# Mutating a nanobody against a Cohnella DUF2087 protein

The target is a DUF2087 domain-containing protein from Cohnella.

Target sequence: MNKFEERFPVTDRERSDLIQRFFPKGPDGPLSHIPKKEKRKLVVLRHLADTFEPGKRYTEKEVNEALKARFEDHATLRRNLIDYRFMDREPNGSHYWLRTTDAAERGEPERG

Starting nanobody, numbered sequentially along the chain: EVQLVESGGGLVQAGGSLRLSCVASGIILSTRSIAWYRQPPGNERDWVATIKGSLLFYADSVKGRFTVSRDNAKNTLYLQMNSLEPEDTATYYCWDYKYNIWGQGTLVTVSS

Modelled complex:
Amino acid sequence: MNKFEERFPVTDRERSDLIQRFFPKGPDGPLSHIPKKEKRKLVVLRHLADTFEPGKRYTEKEVNEALKARFEDHATLRRNLIDYRFMDREPNGSHYWLRTTDAAERGEPERG
Amino acid sequence: EVQLVESGGGLVQAGGSLRLSCVASGIILSTRSIAWYRQPPGNERDWVATIKGSLLFYADSVKGRFTVSRDNAKNTLYLQMNSLEPEDTATYYCWDYKYNIWGQGTLVTVSS
């Protein structure tokens, strides 16, 4: 759970209900629309992020193809996945990967 | 290798019940998104239900009548089908999202 999700705790029942609402053809099918409310958007983004493999690096084209299967405006989904810290990328956009809860700490530990 | 094997199909009268099983090998079901789909005669394959971790999802057409459960010790997924209707007649498949692997299916026929 990342820092954005910590602000909006969600029960398993709430998560399931939201996913069914926004994925009416099943949780592995198309997204109906991007939620406006942040709590709902985070649930949708986490669900989409979980379809990517931890530790695997993707090209932008590979990410786009995966997201196009879910929603026509895949560029907005891809941007949101980065902005809400579900995924990370190289500054030049060449490769993308899932953020893990502890992987982001490999950089510059100020305390220690 | 990953395998999914469905069983439990048969002929049942409308209003009756059946319990389908999907036995998995080569994967641990408790960590997976596993779904039930069905293909009515002469029609496309339709989503029925999904279990993903502790989350449960159902298509509107079966909600309240079908229940998905998992026995982790037996590595088996179940679909309990109650109040069966002739429209439920189909070959039922289980499906693993990650490997895109289908079982061979089990036929359910609901007579009027």

Every structure and effect described here comes from computational prediction, and none has been measured.

## T50→P and Y58→F

The model suggests that T50→P with Y58→F leaves affinity far lower than in the starting design, our first reference. Both positions lie in CDR2, where T50 rests against target P27 and Y58 grazes target Q20. The mutant has no reliable bound structure. Proline may distort the backbone, but its effect cannot be separated from the loss of the tyrosine hydroxyl.

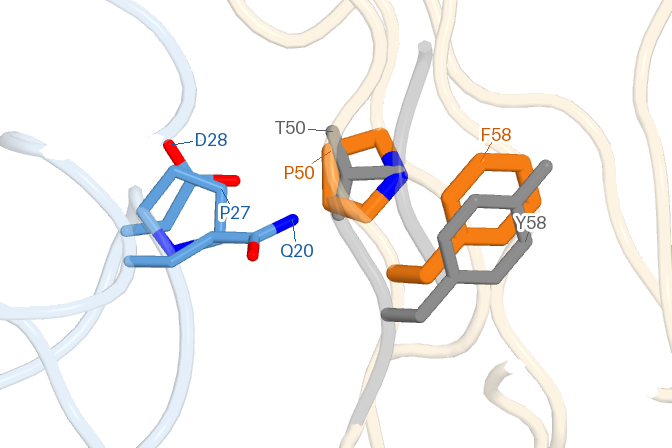
T50→P and Y58→F beside target Q20, P27 and D28, with old side chains in gray, new ones in orange and target residues in blue. Each close-up shows one of several predicted models, with close polar atoms joined by dashes; the text goes by what most predictions agree on, which may be fewer bonds.

## F57→M

For this binder, F57→M is predicted to hinder binding severely. In the reference, this CDR2 ring lies against target S16, I19 and Q20 on a helix and P27 in a loop. The mutant cannot be placed with confidence. Methionine is also hydrophobic, so its flexible, unbranched shape may be the difficulty.

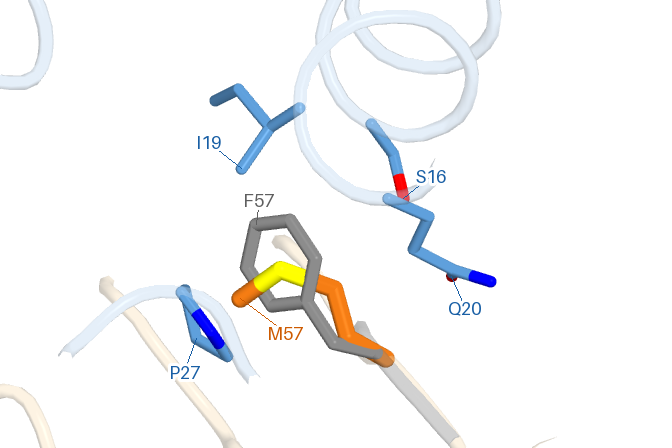
F57→M, overlaid on the reference pose, with target S16, I19, Q20 and P27.

## L55→N and F57→V

The computed affinity conferred by L55→N with F57→V trails that of the reference by a wide margin. L55, also in CDR2, packs against target D12 and R15. Asparagine makes that position polar, while valine shrinks the side chain facing target I19 and P27. No dependable complex emerges, and either mutation could be responsible.

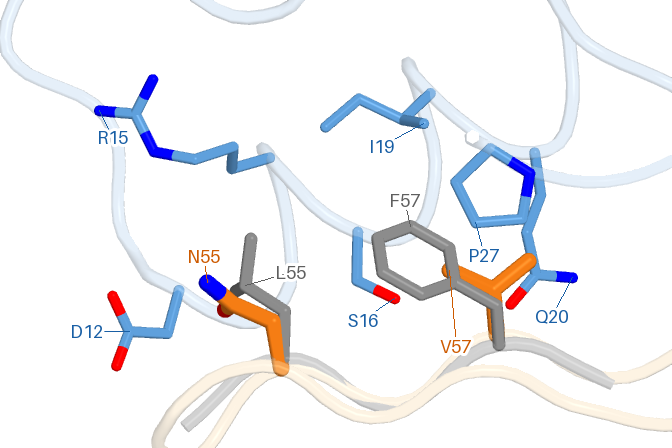
L55→N and F57→V, superposed on the reference pose, near target D12, R15, S16, I19, Q20 and P27.

## Y97→R

When introduced into this binder, Y97→R greatly improves predicted binding. The CDR3 tyrosine lies against target D28 and T51. Arginine gives up the T51 contact but still packs against D28 and forms a salt bridge with it. Pairing a positive charge with this carboxylate probably explains the gain, and the mutant becomes the reference.

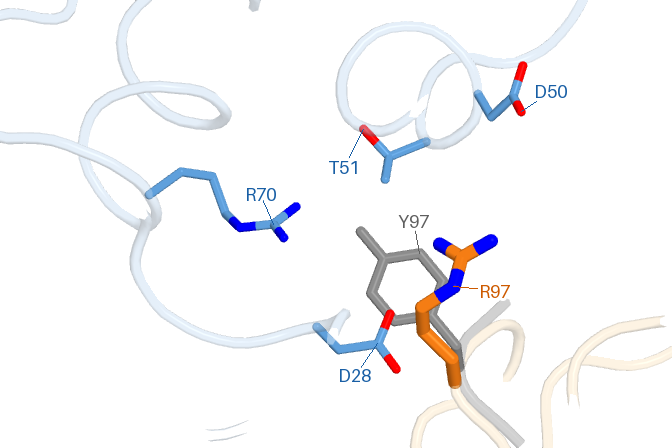
Y97→R with target D28, D50, T51 and R70.

## I28→T and K52→L

With I28→T and K52→L, modelled binding improves. Binder position 28, in CDR1, has no lasting target contact before or after. In CDR2, K52 brushes target H47 and D50, whereas leucine brushes P27 and H47. A nonpolar side chain may suit those rings better, but such light contacts explain little, and neither mutation is tested alone. Both enter the reference.

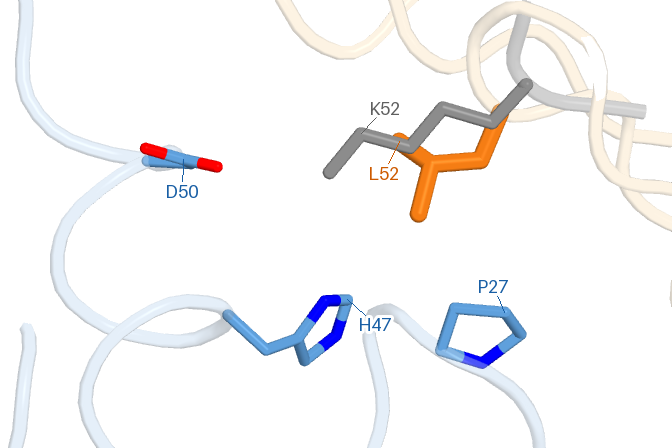
K52→L near target P27, H47 and D50.

## Y99→L

The model suggests that Y99→L leaves affinity lower than before. Neither tyrosine nor leucine at this CDR3 position keeps a contact with the target, so the contacts do not explain the loss. An effect on the loop's shape is possible. Y99 stays.

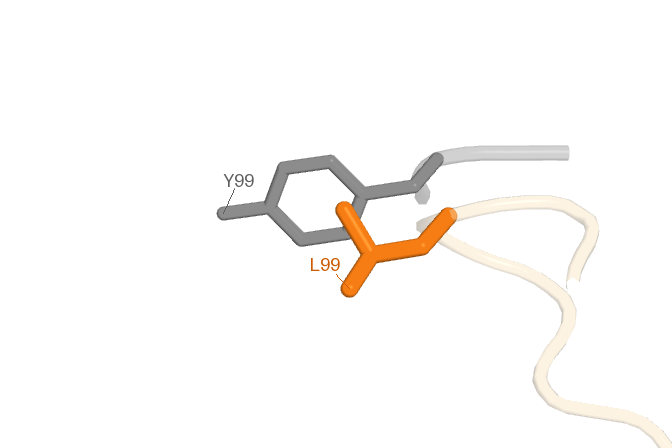
Y99→L, with no target residue near enough to be drawn.

## I34→V and F57→I

For this binder, I34→V with F57→I is expected to help binding. Position 34, in CDR1, makes no steady target contact with either side chain. I57 keeps the phenylalanine's contacts with target S16, I19, Q20 and P27, so this patch does not require an aromatic ring.

Elsewhere, binder R32 gains a hydrogen bond to the backbone of target D50, framework W47 packs against target Q20, and binder L52 reaches target I19. A compact, branched isoleucine may let the surfaces settle together, although V34 could contribute from within the nanobody. Both mutations are carried forward.

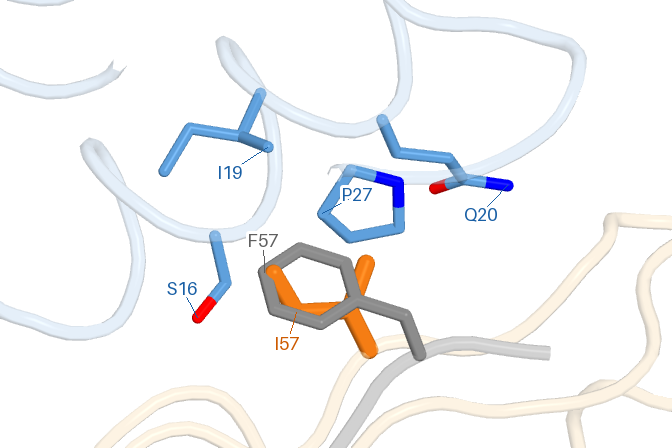
F57→I against target S16, I19, Q20 and P27.

## S33→H and R97→A

The predicted affinity conferred by S33→H with R97→A falls short of the reference. In CDR1, histidine preserves the hydrogen bond that serine makes to target D28, but A97 loses the salt bridge to that residue. Binder R32 also loses its backbone bond, and binder L52 leaves target I19 and P27. New contacts from binder W47 to target P24 and binder S54 to target D12 do not compensate. The missing charge is a plausible cause, though histidine may share the blame.

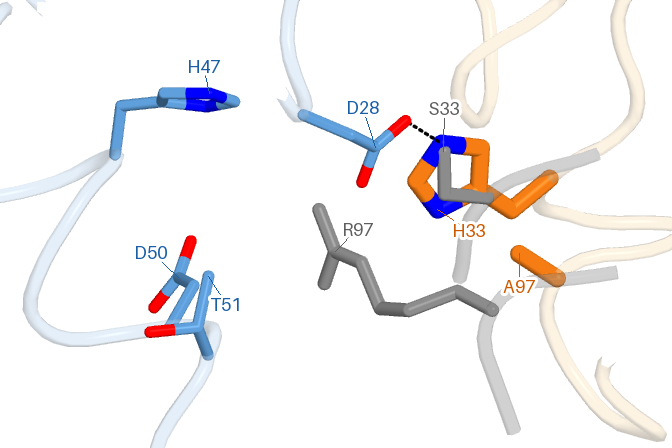
S33→H and R97→A with target D28, H47, D50 and T51.

## S33→Y and L56→S

Introduced together, S33→Y and L56→S strongly impair modelled binding. Y33 packs against target P27 and D28 and hydrogen-bonds to the D28 backbone. Position 56, in CDR2, only skims target S16 in either form. Binder K63 gains a salt bridge to target D17, but binder L52 loses target I19 and P27, and I57 loses P27 too. The large ring may displace the hydrophobic packing of CDR2, though S56 cannot be ruled out.

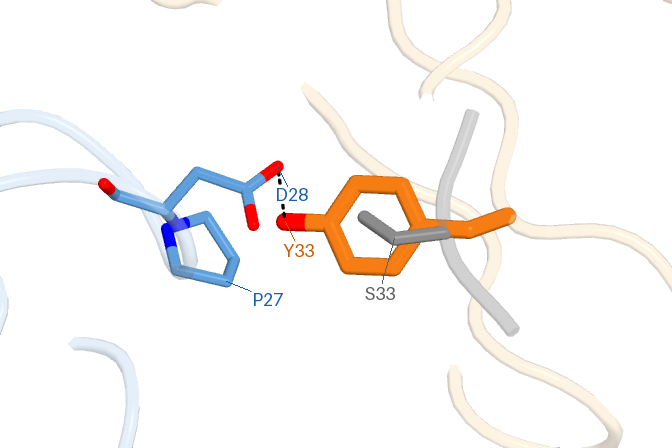
S33→Y beside target P27 and D28.

## S33→F and Y58→W

With S33→F and Y58→W, predicted binding weakens. F33 lies against target P27 and D28 but cannot make serine's hydrogen bond. Y58 has a backbone hydrogen bond with target Q20 in the current reference, whereas W58 only grazes it. Binder W47 gains target P24, and R97 bonds to the backbone of target T51. Yet binder L52 and I57 lose the same contacts as with Y33, which again suggests crowding by a ring at position 33.

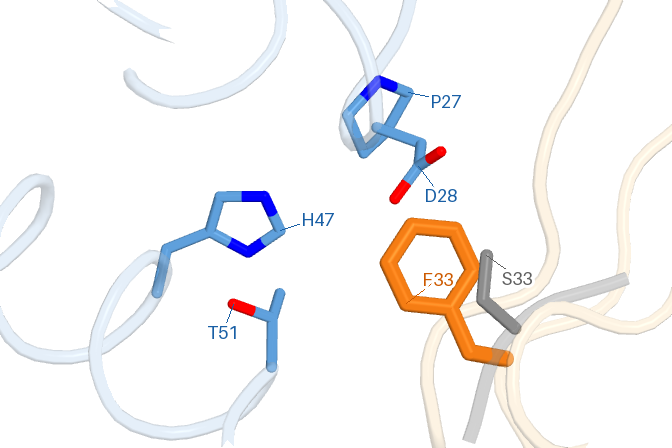
S33→F among target P27, D28, H47 and T51.

## Y58→I and R97→L

The model suggests that Y58→I with R97→L leaves affinity lower than before. I58 retains only a faint contact with target Q20 in place of the backbone hydrogen bond. L97, being uncharged, loses the salt bridge and hardly reaches target D28. Each mutation removes a polar interaction, so either may account for the decline.

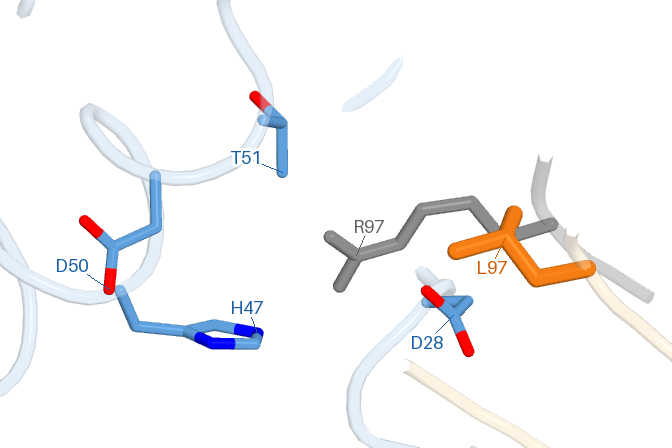
R97→L with target D28, H47, D50 and T51.

## L55→S

For this binder, L55→S is predicted to hinder binding greatly. Leucine packs against target D12 and R15, while serine merely brushes D12 and S16. Binder W47 also loses its contact with target Q20. Charged residues have nonpolar carbons too, and leucine probably covers these in a way that a short polar side chain cannot.

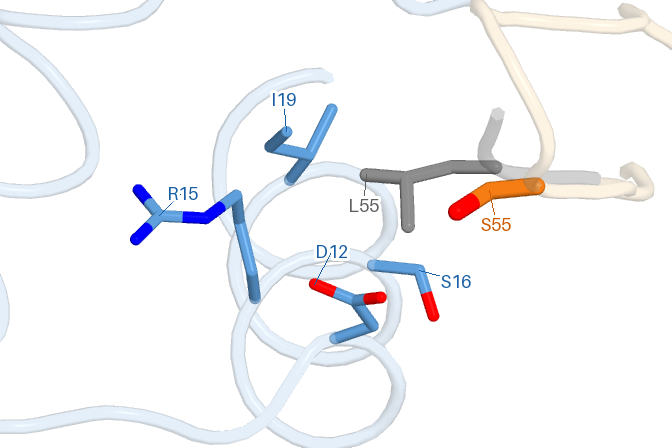
L55→S near target D12, R15, S16 and I19.

## R32→I and T50→F

The computed affinity conferred by R32→I with T50→F lies far below that of the reference. In CDR1, I32 trades the hydrogen bond to the target D50 backbone for packing against target P54. Binder F50 touches target D28 as well as P27. Meanwhile, the hydrogen bonds from binder S33 to target D28 and from binder D60 to target Q20 disappear. The added nonpolar contact appears to be a poor exchange for these bonds.

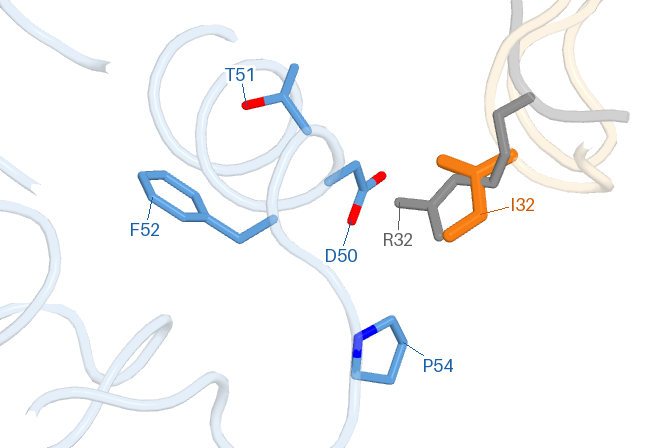
R32→I with target D50, T51, F52 and P54.

## L52→P

When introduced into this binder, L52→P sharply impairs predicted binding. In the reference, L52 packs against target I19, P27 and H47, but the mutant yields no trustworthy complex. Proline has less reach and restricts the backbone, so it may both vacate this patch and reshape CDR2.

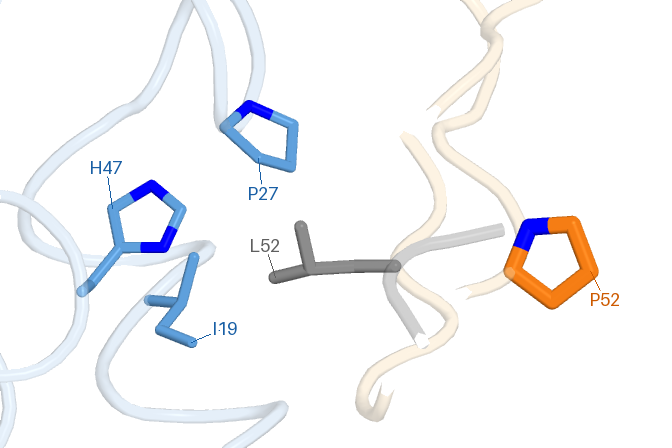
L52→P, overlaid on the reference pose, with target I19, P27 and H47.

## L55→D and R97→F

With L55→D and R97→F, modelled binding weakens drastically, and the mutant's position on the target is uncertain. D55 replaces the leucine that packs against target D12 and R15, and its negative charge could be repelled by D12. F97 cannot form the salt bridge with target D28. Both changes may contribute.

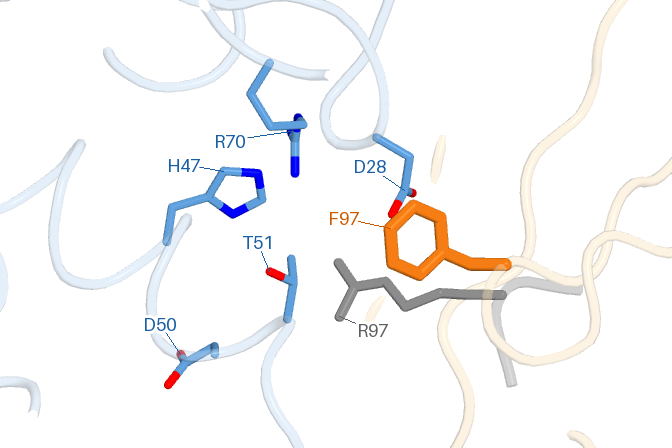
R97→F, superposed on the reference pose, near target D28, H47, D50, T51 and R70.

## T50→I

The model suggests that T50→I leaves affinity far lower than before, with no convincing bound structure. Binder T50 rests against target P27. Isoleucine keeps threonine's branching but is larger and lacks the hydroxyl. This single mutation shows that the position is sensitive, though not whether size or polarity matters more.

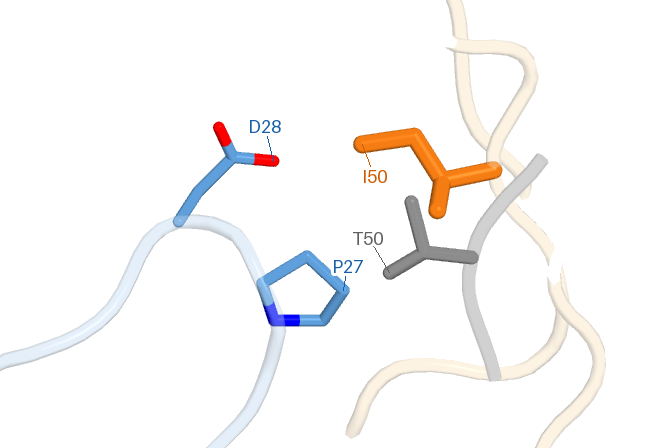
T50→I beside target P27 and D28.

## R32→A and L52→K

For this binder, R32→A with L52→K is expected to hinder binding severely. A32 loses the bond to the target D50 backbone, and the restored lysine loses leucine's packing against target I19, P27 and H47. Neither keeps a steady contact. Binder R97 gains packing against target D28, but S33 loses its hydrogen bond there and I57 leaves target P27. The two mutations seem to loosen their neighbours as well.

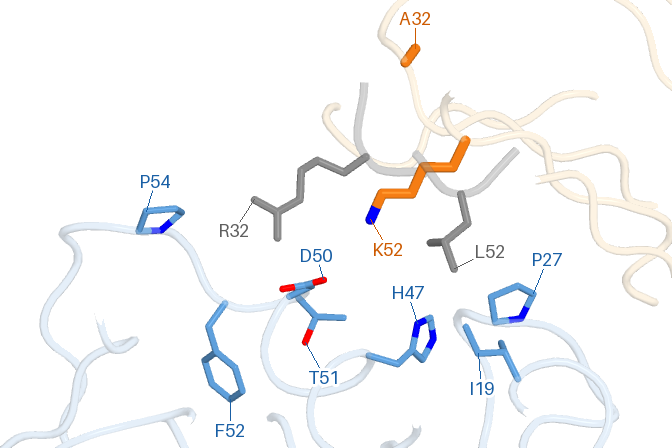
R32→A and L52→K with target I19, P27, H47, D50, T51, F52 and P54.

## S54→A and A59→P

The predicted affinity conferred by S54→A with A59→P roughly equals that of the reference. Both CDR2 positions are peripheral. Binder S54 skims target D12 and alanine loses that touch, while position 59 grazes target Q20 in either form. Binder W47 gains target P24 without evident benefit, and the reference is unchanged.

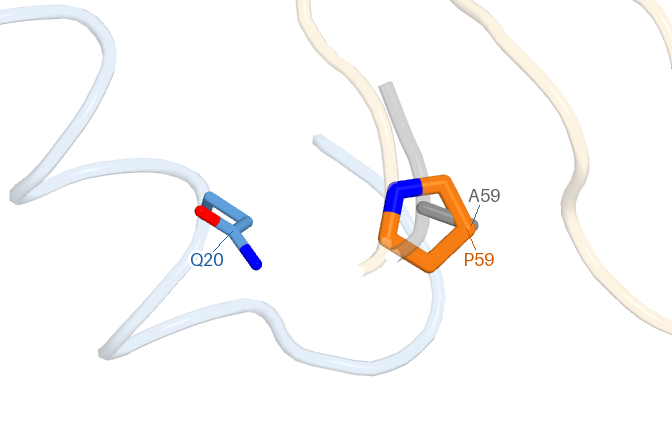
A59→P near target Q20.

## The resulting design

The best design carries I28→T, I34→V, K52→L, F57→I and Y97→R. It is predicted to bind far better than the starting nanobody, and its interface is modelled with confidence.

Final sequence: EVQLVESGGGLVQAGGSLRLSCVASGITLSTRSVAWYRQPPGNERDWVATILGSLLIYADSVKGRFTVSRDNAKNTLYLQMNSLEPEDTATYYCWDRKYNIWGQGTLVTVSS

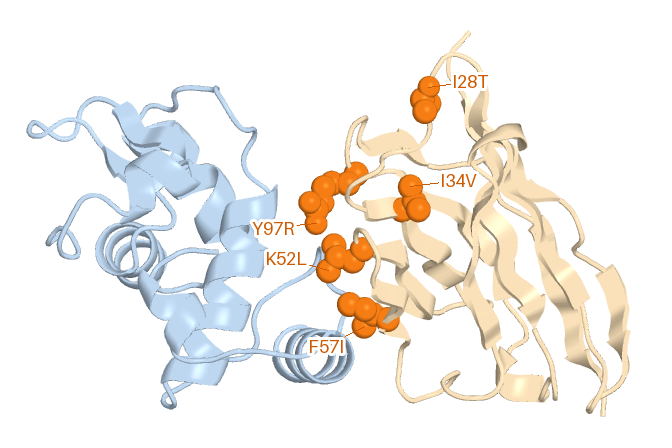
The whole complex, with the target in pale blue, the binder in pale orange and the side chains that differ from the start as orange spheres.

## What the predictions favor

At target D28, the predictions favor a positive partner: binder R97 gives the clearest gain from a single mutation. Binder W95 packs against the same aspartate, and the small S33 hydrogen-bonds to it.

Across the target's D12 to Q20 helix and the P27 loop, they favor branched hydrophobic side chains in CDR2. Binder L55 covers target D12 and R15, I57 spans target S16, I19, Q20 and P27, and L52 meets target I19, P27 and H47. Threonine remains the preferred residue at binder position 50, against target P27.

The framework takes part too, with binder W47 lying against target Q20, K25, G26 and P27. Hydrogen bonds complete the interface, from binder Y58, D60 and K63 to target Q20 and from binder R32 to the target D50 backbone.

On the binder, the single mutations to avoid are isoleucine at 50, proline at 52, serine at 55, methionine at 57 and leucine at 99. Rings at 33, other polar residues at 55, uncharged replacements for R97 and substitutions at 32 or 58 also fare poorly in the predictions, though only as parts of double mutants, so their individual costs are less certain.